# Mutating a nanobody against a bAvd-like protein

The target was a bAvd-like domain-containing protein from Chroococcales.

Target sequence: MLGNLIIKELYNLLDQLITAQYAKNKLSYLEPLNGRLQVMRYQTRLLFDFGLVSQKRYQYASQLINEIGRELGGWIKSQQGKKGQK

Starting nanobody, numbered sequentially: QVQLVESGGGLVQAGGSLRLSCTASGRDARSLHMAWFRQAPGKERDRVSAIDRTGFLIWYHDSVKGRFTISRDNAKNTVYLQMNSLKPEDTAVYYCAAVHSILRAVLGGYSYWGQGTQVTVSS

In silico complex, binder last:
Amino acid sequence: MLGNLIIKELYNLLDQLITAQYAKNKLSYLEPLNGRLQVMRYQTRLLFDFGLVSQKRYQYASQLINEIGRELGGWIKSQQGKKGQK
Amino acid sequence: QVQLVESGGGLVQAGGSLRLSCTASGRDARSLHMAWFRQAPGKERDRVSAIDRTGFLIWYHDSVKGRFTISRDNAKNTVYLQMNSLKPEDTAVYYCAAVHSILRAVLGGYSYWGQGTQVTVSS
């Protein structure tokens, strides 16, 4: 059940993304999540390299991590573009 | 463009089971994050269960945990909802929903909706 660790971490990250939707200063919530996502990418690869998750589960997890990363990056850029404070 | 067609609804006695199916078709019917919603008369539409495009992440509303199981067959572009131990409170129109964006799926912003299938659970 070592794949459950990856799932639990993904759920925790997704919960933080929901919280960021309601935050007044969204960047302060979003930017740390980029770092967490990179850690998750490394941890997922490590589990695969040690044979602790199947190739199929690794592929699925990696696809989702990459998708989340692209969308998180876009969200961060969108928030940075809102620097027009007038 | 994506079209969603639900099936499998009907009338069942309390304690019974039903299996709902939702088949996606259209040009970009692959790579969809999908969910089941339900709406009882006079109530808001609520998310019952969700599944990401790979099947790796699955979510259930607390009111259905342990009784309902979501699954998918990506070769058929179909998502299923197995509903066991049905209660009268489960009576509703059940809708299939889909979206390409994982963030929109998490935040509840689904782009495509089916017409719904009626589930009625009698006492």

All structures and binding changes here were computed, not measured.

## The CDR2 and CDR3 loops

The first variant mutated the nanobody's Thr54 to Asn in CDR2 and Ser101 to Leu in CDR3, and its predicted affinity stood above the starting design's. Asn54 kept threonine's packing against the target's Tyr60 and added a hydrogen bond to Gln63, as its amide is suited to do. Leu101 traded serine's hydrogen bond to the target's Glu71 for packing. Neither mutation could be credited alone, and both entered the working design.

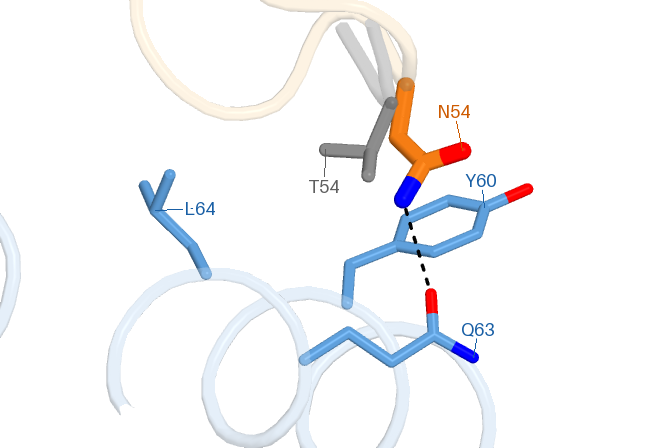
Thr54 to Asn near the target's Tyr60, Gln63 and Leu64, with the old side chain gray, the new one orange and target residues blue. The close-ups each come from a single predicted structure, whose polar contacts are dashed; only those that persist from model to model count as bonds in the text.

With Ile102 mutated to Met in CDR3, the variant was expected to fall short of the working design. Both residues packed against the target's Leu64, Glu67 and Ile68 and made backbone hydrogen bonds to Glu67 and Glu71. Those contacts did not explain the loss, though the nanobody's Leu107 did slip away from the target's Trp75.

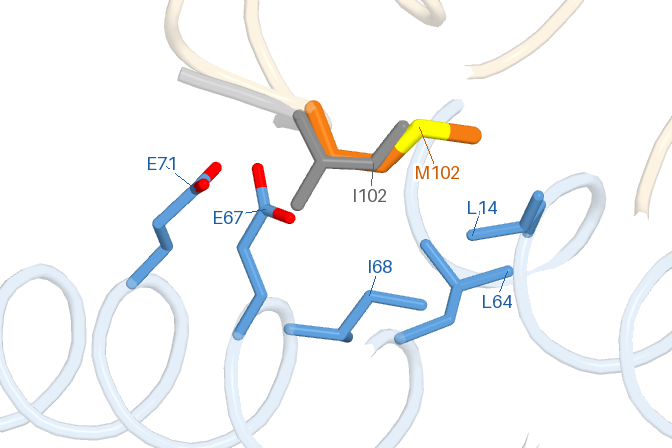
Ile102 to Met beside the target's Leu64, Glu67, Ile68 and Glu71.

Mutating Phe56 to Met in CDR2 brought a large predicted loss of binding, with no reliable pose. The phenyl ring had nestled among the target's Ile7, Leu10, Arg57, Tyr60, Ala61 and Leu64. A slim, flexible methionine probably filled that space poorly.

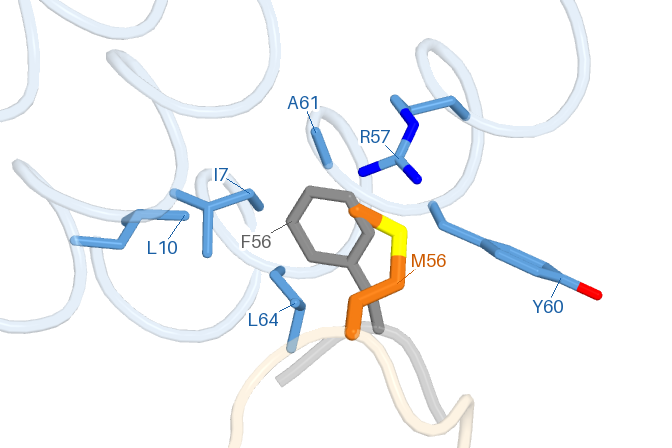
Phe56 to Met among the target's Ile7, Leu10, Tyr60 and Leu64.

After Asp52 to Lys in CDR2 and Leu101 to Phe, computed affinity lay far below the working design's. Asp52 had only grazed the target's Leu64, while Leu101 had rested on Glu71. The model could not place the variant confidently, leaving the charge reversal and the new ring both suspect.

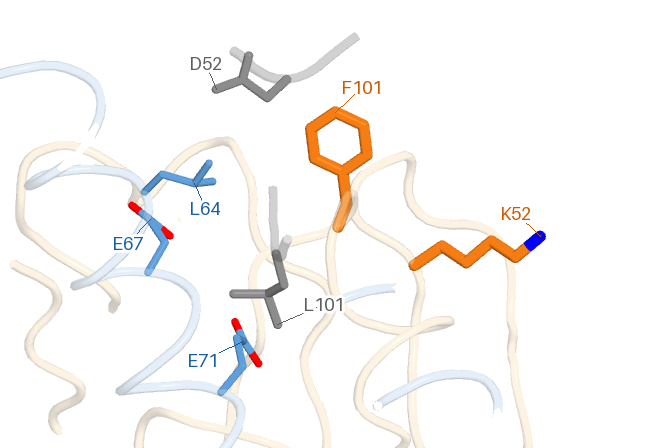
Asp52 to Lys and Leu101 to Phe near the target's Leu64, Glu67 and Glu71.

Given Leu57 to Tyr in CDR2 and Leu107 to Asp in CDR3, the variant was expected to bind far more weakly, and its pose was uncertain. Leu57 had touched the target's Tyr11 and Leu64, and Leu107 its Ile18, Gln21 and Trp75. Burying a carboxylate on that largely nonpolar patch could be costly, although the tyrosine may also have contributed.

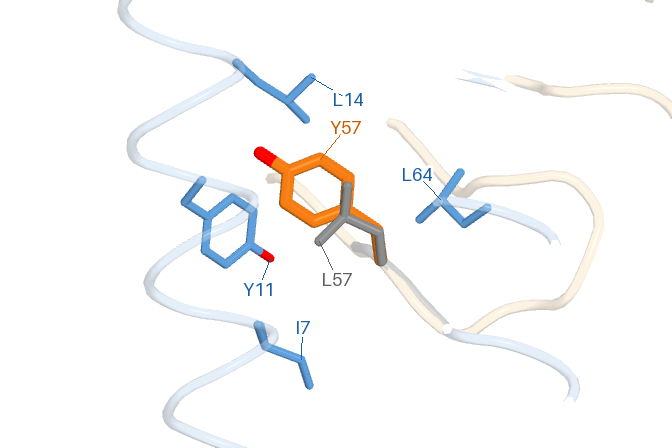
Leu57 to Tyr, overlaid on the earlier design's pose, near the target's Ile7, Tyr11, Leu14 and Leu64.

Taking on Leu101 to Tyr and Leu103 to His in CDR3 meant a steep predicted drop in binding. Both leucines had packed against the target's Glu71, and Leu103 had also touched Leu72 and hydrogen-bonded to Glu71 through its backbone. No trustworthy pose showed which polar ring was the trouble.

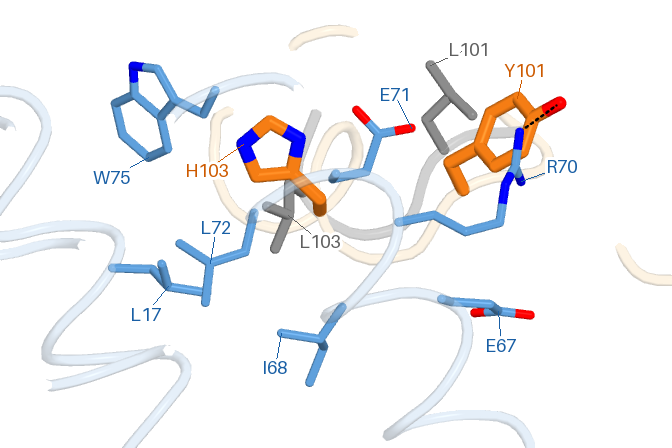
Leu101 to Tyr and Leu103 to His around the target's Glu67, Glu71, Leu72 and Trp75.

Predicted affinity after Ile102 to Leu fell far below the working design's, with no convincing pose. The isomers differ only in where they branch. Since methionine had also fared worse, isoleucine's branch next to the backbone may have suited the surface at the target's Leu64 and Ile68, or steadied the loop for its bonds to Glu67 and Glu71.

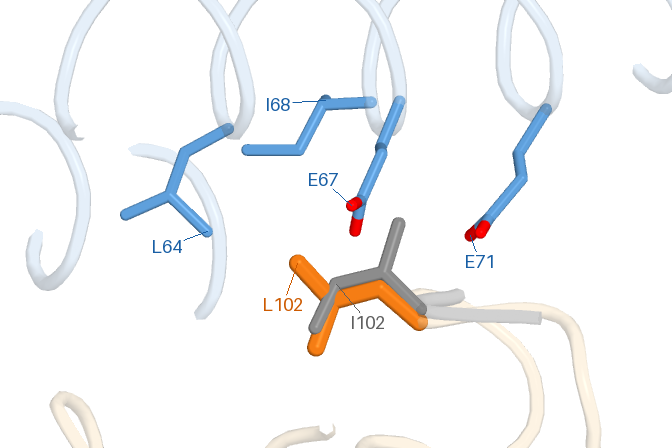
Ile102 to Leu beside the target's Leu64, Glu67, Ile68 and Glu71.

With Asn54 mutated to Val, the variant was expected to trail the working design. Valine kept the contact with the target's Tyr60 and added Leu64, but could not hydrogen-bond to Gln63. Although neighboring contacts shifted too, this suggested that the polar bond was worth more than extra nonpolar packing.

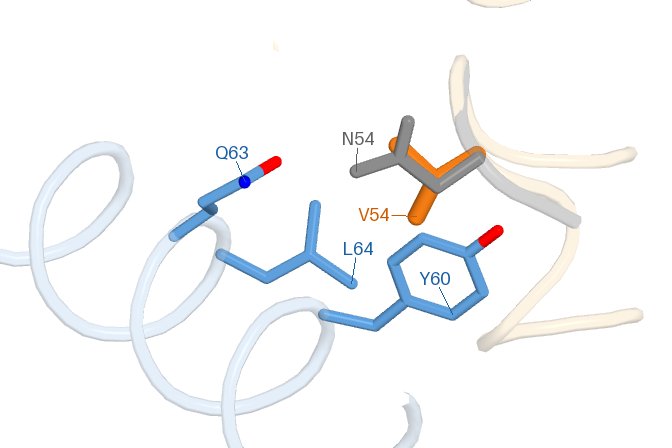
Asn54 to Val near the target's Tyr60, Gln63 and Leu64.

## The nonpolar side chains of both loops

Mutating Leu103 to Phe produced a large modelled loss of binding and no dependable pose. Leucine had fitted against the target's Glu71 and Leu72. A rigid ring may have been too bulky there, displacing the backbone that bonded to Glu71.

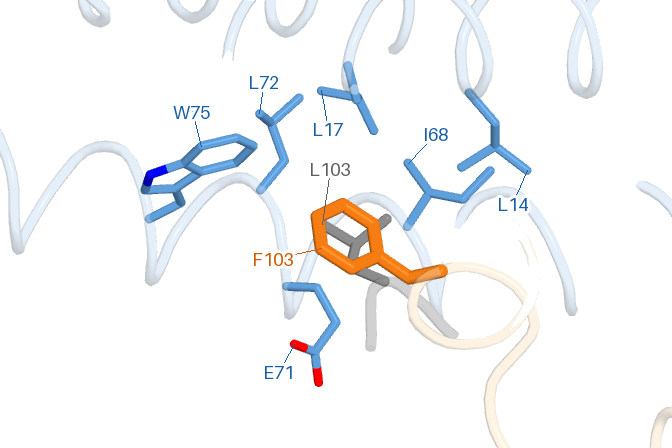
Leu103 to Phe among the target's Leu17, Ile68, Glu71, Leu72 and Trp75.

After Val106 to Leu in CDR3, computed affinity stood far below the working design's. Valine had packed on the target's Leu14 and Ile18. Leucine seems chemically suited to such neighbors, and without a credible pose the loss went unexplained.

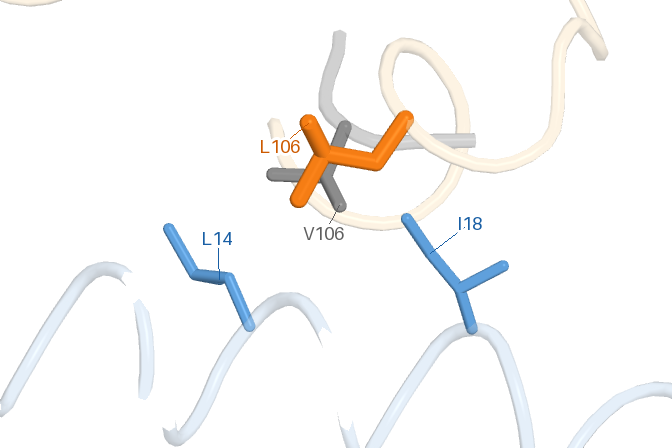
Val106 to Leu beside the target's Leu14 and Ile18.

Given Phe56 to Met together with Leu101 to Glu, the variant was expected to fall far short, and it could not be placed reliably. Removing the ring from the target's pocket around Leu10 and Tyr60 had already been damaging alone. Glu101 might also have repelled the target's Glu71, but that effect could not be separated out.

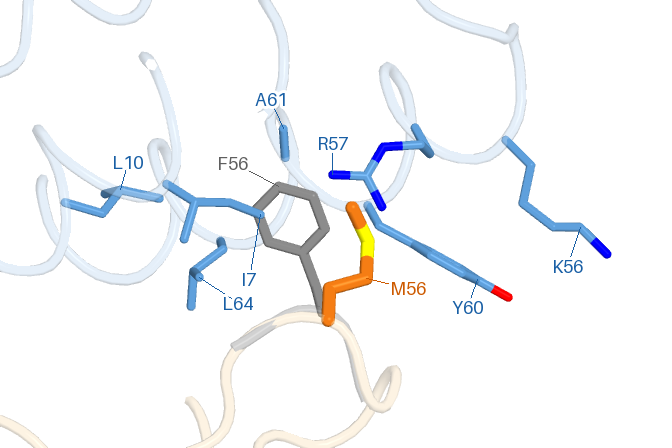
Phe56 to Met, overlaid on the earlier design's pose, among the target's Ile7, Leu10, Tyr60 and Leu64.

Combining Leu101 to Lys with Val106 to Trp improved predicted binding. Trp106 kept valine's contacts with the target's Leu14 and Ile18, reached Tyr11, and hydrogen-bonded to the Leu14 backbone. An indole offers both a broad face and a hydrogen-bond donor, which leucine lacks. Lys101 packed on the target's Glu71 as leucine had, with a complementary charge but no modelled salt bridge. The two shared the credit and joined the working design.

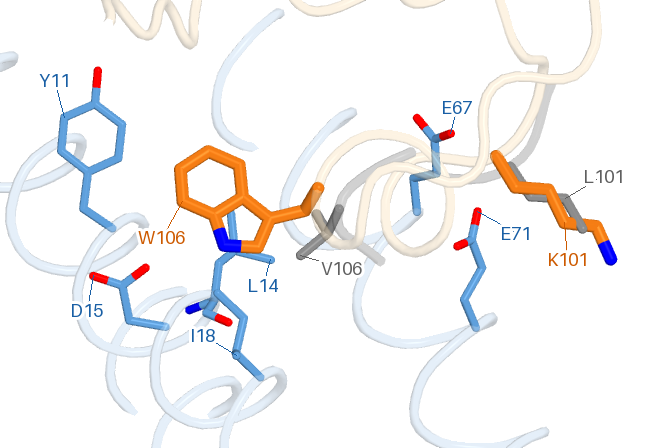
Val106 to Trp and Leu101 to Lys near the target's Tyr11, Leu14, Ile18 and Glu71.

Predicted affinity after Phe56 to Trp and Ile58 to Thr, both in CDR2, lay far below that of the new working design. Trp56 kept most of phenylalanine's contacts, exchanging the target's Arg57 for Leu64. Thr58 retained the backbone hydrogen bond to the target's Tyr11 and added another bond to it. The contacts did not account for so large a loss, though the bigger ring may have strained the fit.

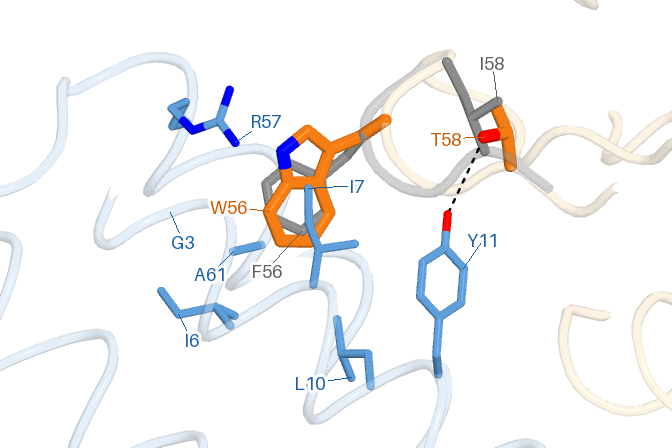
Phe56 to Trp and Ile58 to Thr near the target's Ile6, Ile7, Leu10 and Tyr11.

With Ile102 to Ser and Leu103 to Ile, the variant was expected to bind much more weakly, and no firm pose emerged. The original pair had covered the target's Leu17, Leu64 and Ile68 while their backbones bonded to Glu71. Serine offers little nonpolar surface and isoleucine moves the branch point, so either could have loosened that grip.

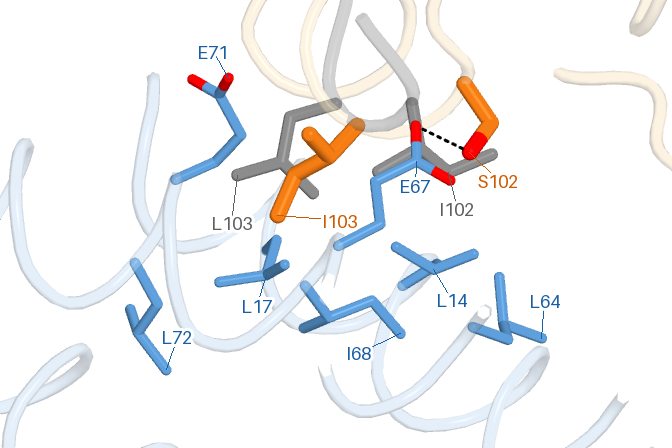
Ile102 to Ser and Leu103 to Ile among the target's Leu17, Leu64, Ile68 and Glu71.

Adopting Asp52 to Asn and Leu103 to Tyr caused a large predicted loss, again without a reliable pose. Asp52 had scarcely met the target's Leu64, whereas Leu103 had packed on Leu17 and Glu71. The earlier phenylalanine result pointed to the ring at 103, without clearing Asn52.

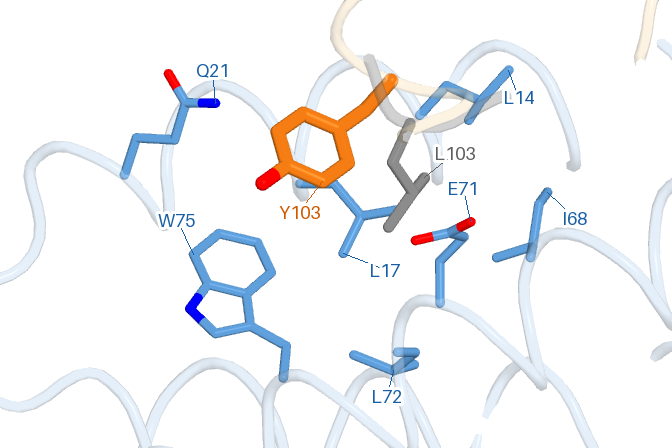
Leu103 to Tyr among the target's Leu17, Ile68, Glu71 and Trp75.

## The edges of the interface

After Leu107 to Phe, computed affinity stood above the working design's. Leucine had by then been touching the target's Ile18 and Gln21, and phenylalanine extended this to Leu17 and Trp75. The wider ring apparently covered this mostly nonpolar patch more fully. The nanobody's Trp106 also gained a hydrogen bond to the target's Asp15, and Phe107 was carried forward.

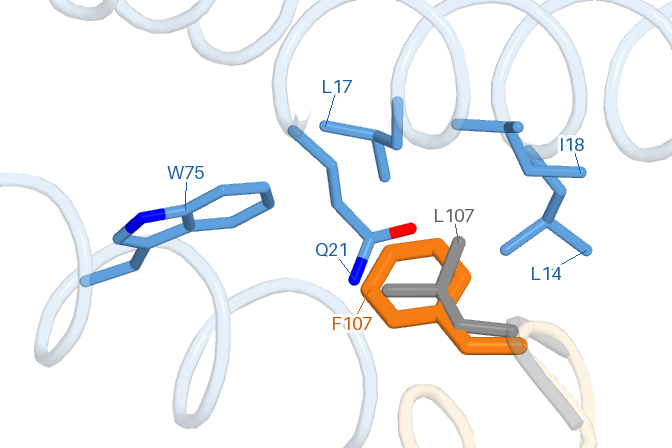
Leu107 to Phe among the target's Leu17, Ile18, Gln21 and Trp75.

Given Asp52 to Ile and Lys101 to Tyr, the variant was expected to fall far short of the working design. Ile52 packed on the target's Leu64, which aspartate had only brushed, and Tyr101 lay against Glu71 as lysine had. However, the nanobody's Trp106 lost its bond to the target's Leu14 backbone, and Phe56 lost touch with Arg57. Those shifts, or the missing positive charge near Glu71, may have outweighed the added packing.

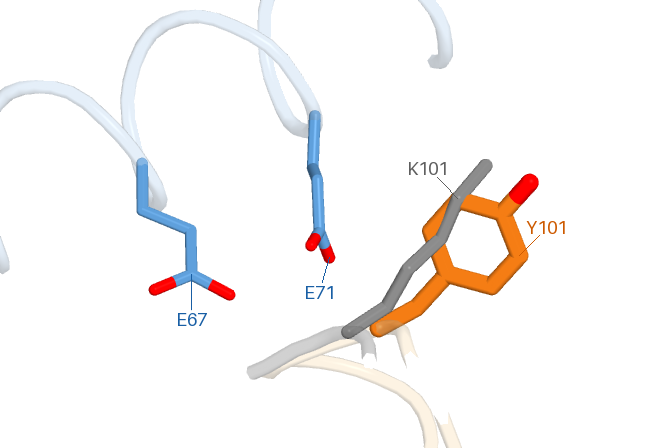
Lys101 to Tyr beside the target's Glu67 and Glu71.

Mutating Asp52 to Leu and Asn54 to Ser gave a large predicted loss of binding. Leu52 hardly reached the target's Leu64, like aspartate before it. The shorter Ser54 kept Tyr60 but lost the bond to Gln63. The nanobody's Arg53 also came close to the target's like-charged Arg70, and Trp106 lost its bond to the Leu14 backbone. Any of these could have contributed.

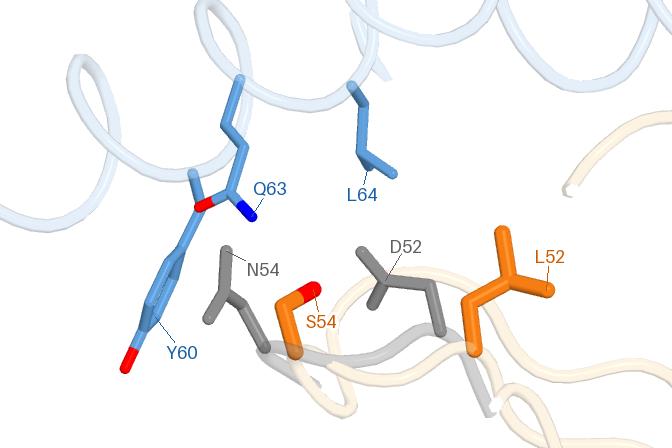
Asp52 to Leu and Asn54 to Ser near the target's Tyr60, Gln63 and Leu64.

## The whole interface

The best design carried Thr54 to Asn, Ser101 to Lys (by way of Leu), Val106 to Trp and Leu107 to Phe. It was predicted to bind far better than the start, with a confidently modelled interface.

Final sequence: QVQLVESGGGLVQAGGSLRLSCTASGRDARSLHMAWFRQAPGKERDRVSAIDRNGFLIWYHDSVKGRFTISRDNAKNTVYLQMNSLKPEDTAVYYCAAVHKILRAWFGGYSYWGQGTQVTVSS

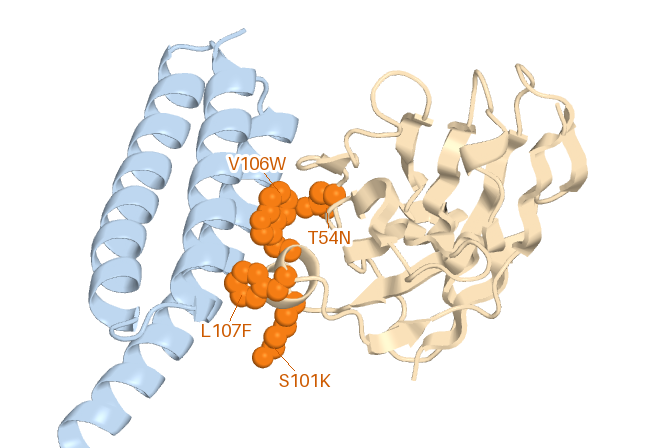
The final complex, with the target pale blue, the nanobody pale orange and side chains that differ from the start as orange spheres.

On this helical surface, the predictions favored closely fitted nonpolar side chains supported by hydrogen bonds. In CDR2, that meant Phe56 in the target's pocket around Leu10 and Tyr60, and Asn54 reaching Gln63. The nanobody's Leu57 and the backbone of Ile58 held the target's Tyr11, while His33 and Arg53, neither of them varied, engaged Glu67.

In CDR3, the model preferred aliphatic Ile102 and Leu103, with their backbones bonded to the target's Glu71 and Lys101 alongside. It favored aromatic bulk farther along, with Trp106 over the target's Tyr11, Leu14 and Ile18, and Phe107 reaching Leu17 and Trp75.

The predictions argued against Met at nanobody position 56, Met or Leu at 102, a ring at 103, Leu at 106 and giving up the amide at 54. Replacing Asp52, putting a ring or acid at 101 and placing an acid at 107 also looked unfavorable, though these appeared only alongside other mutations.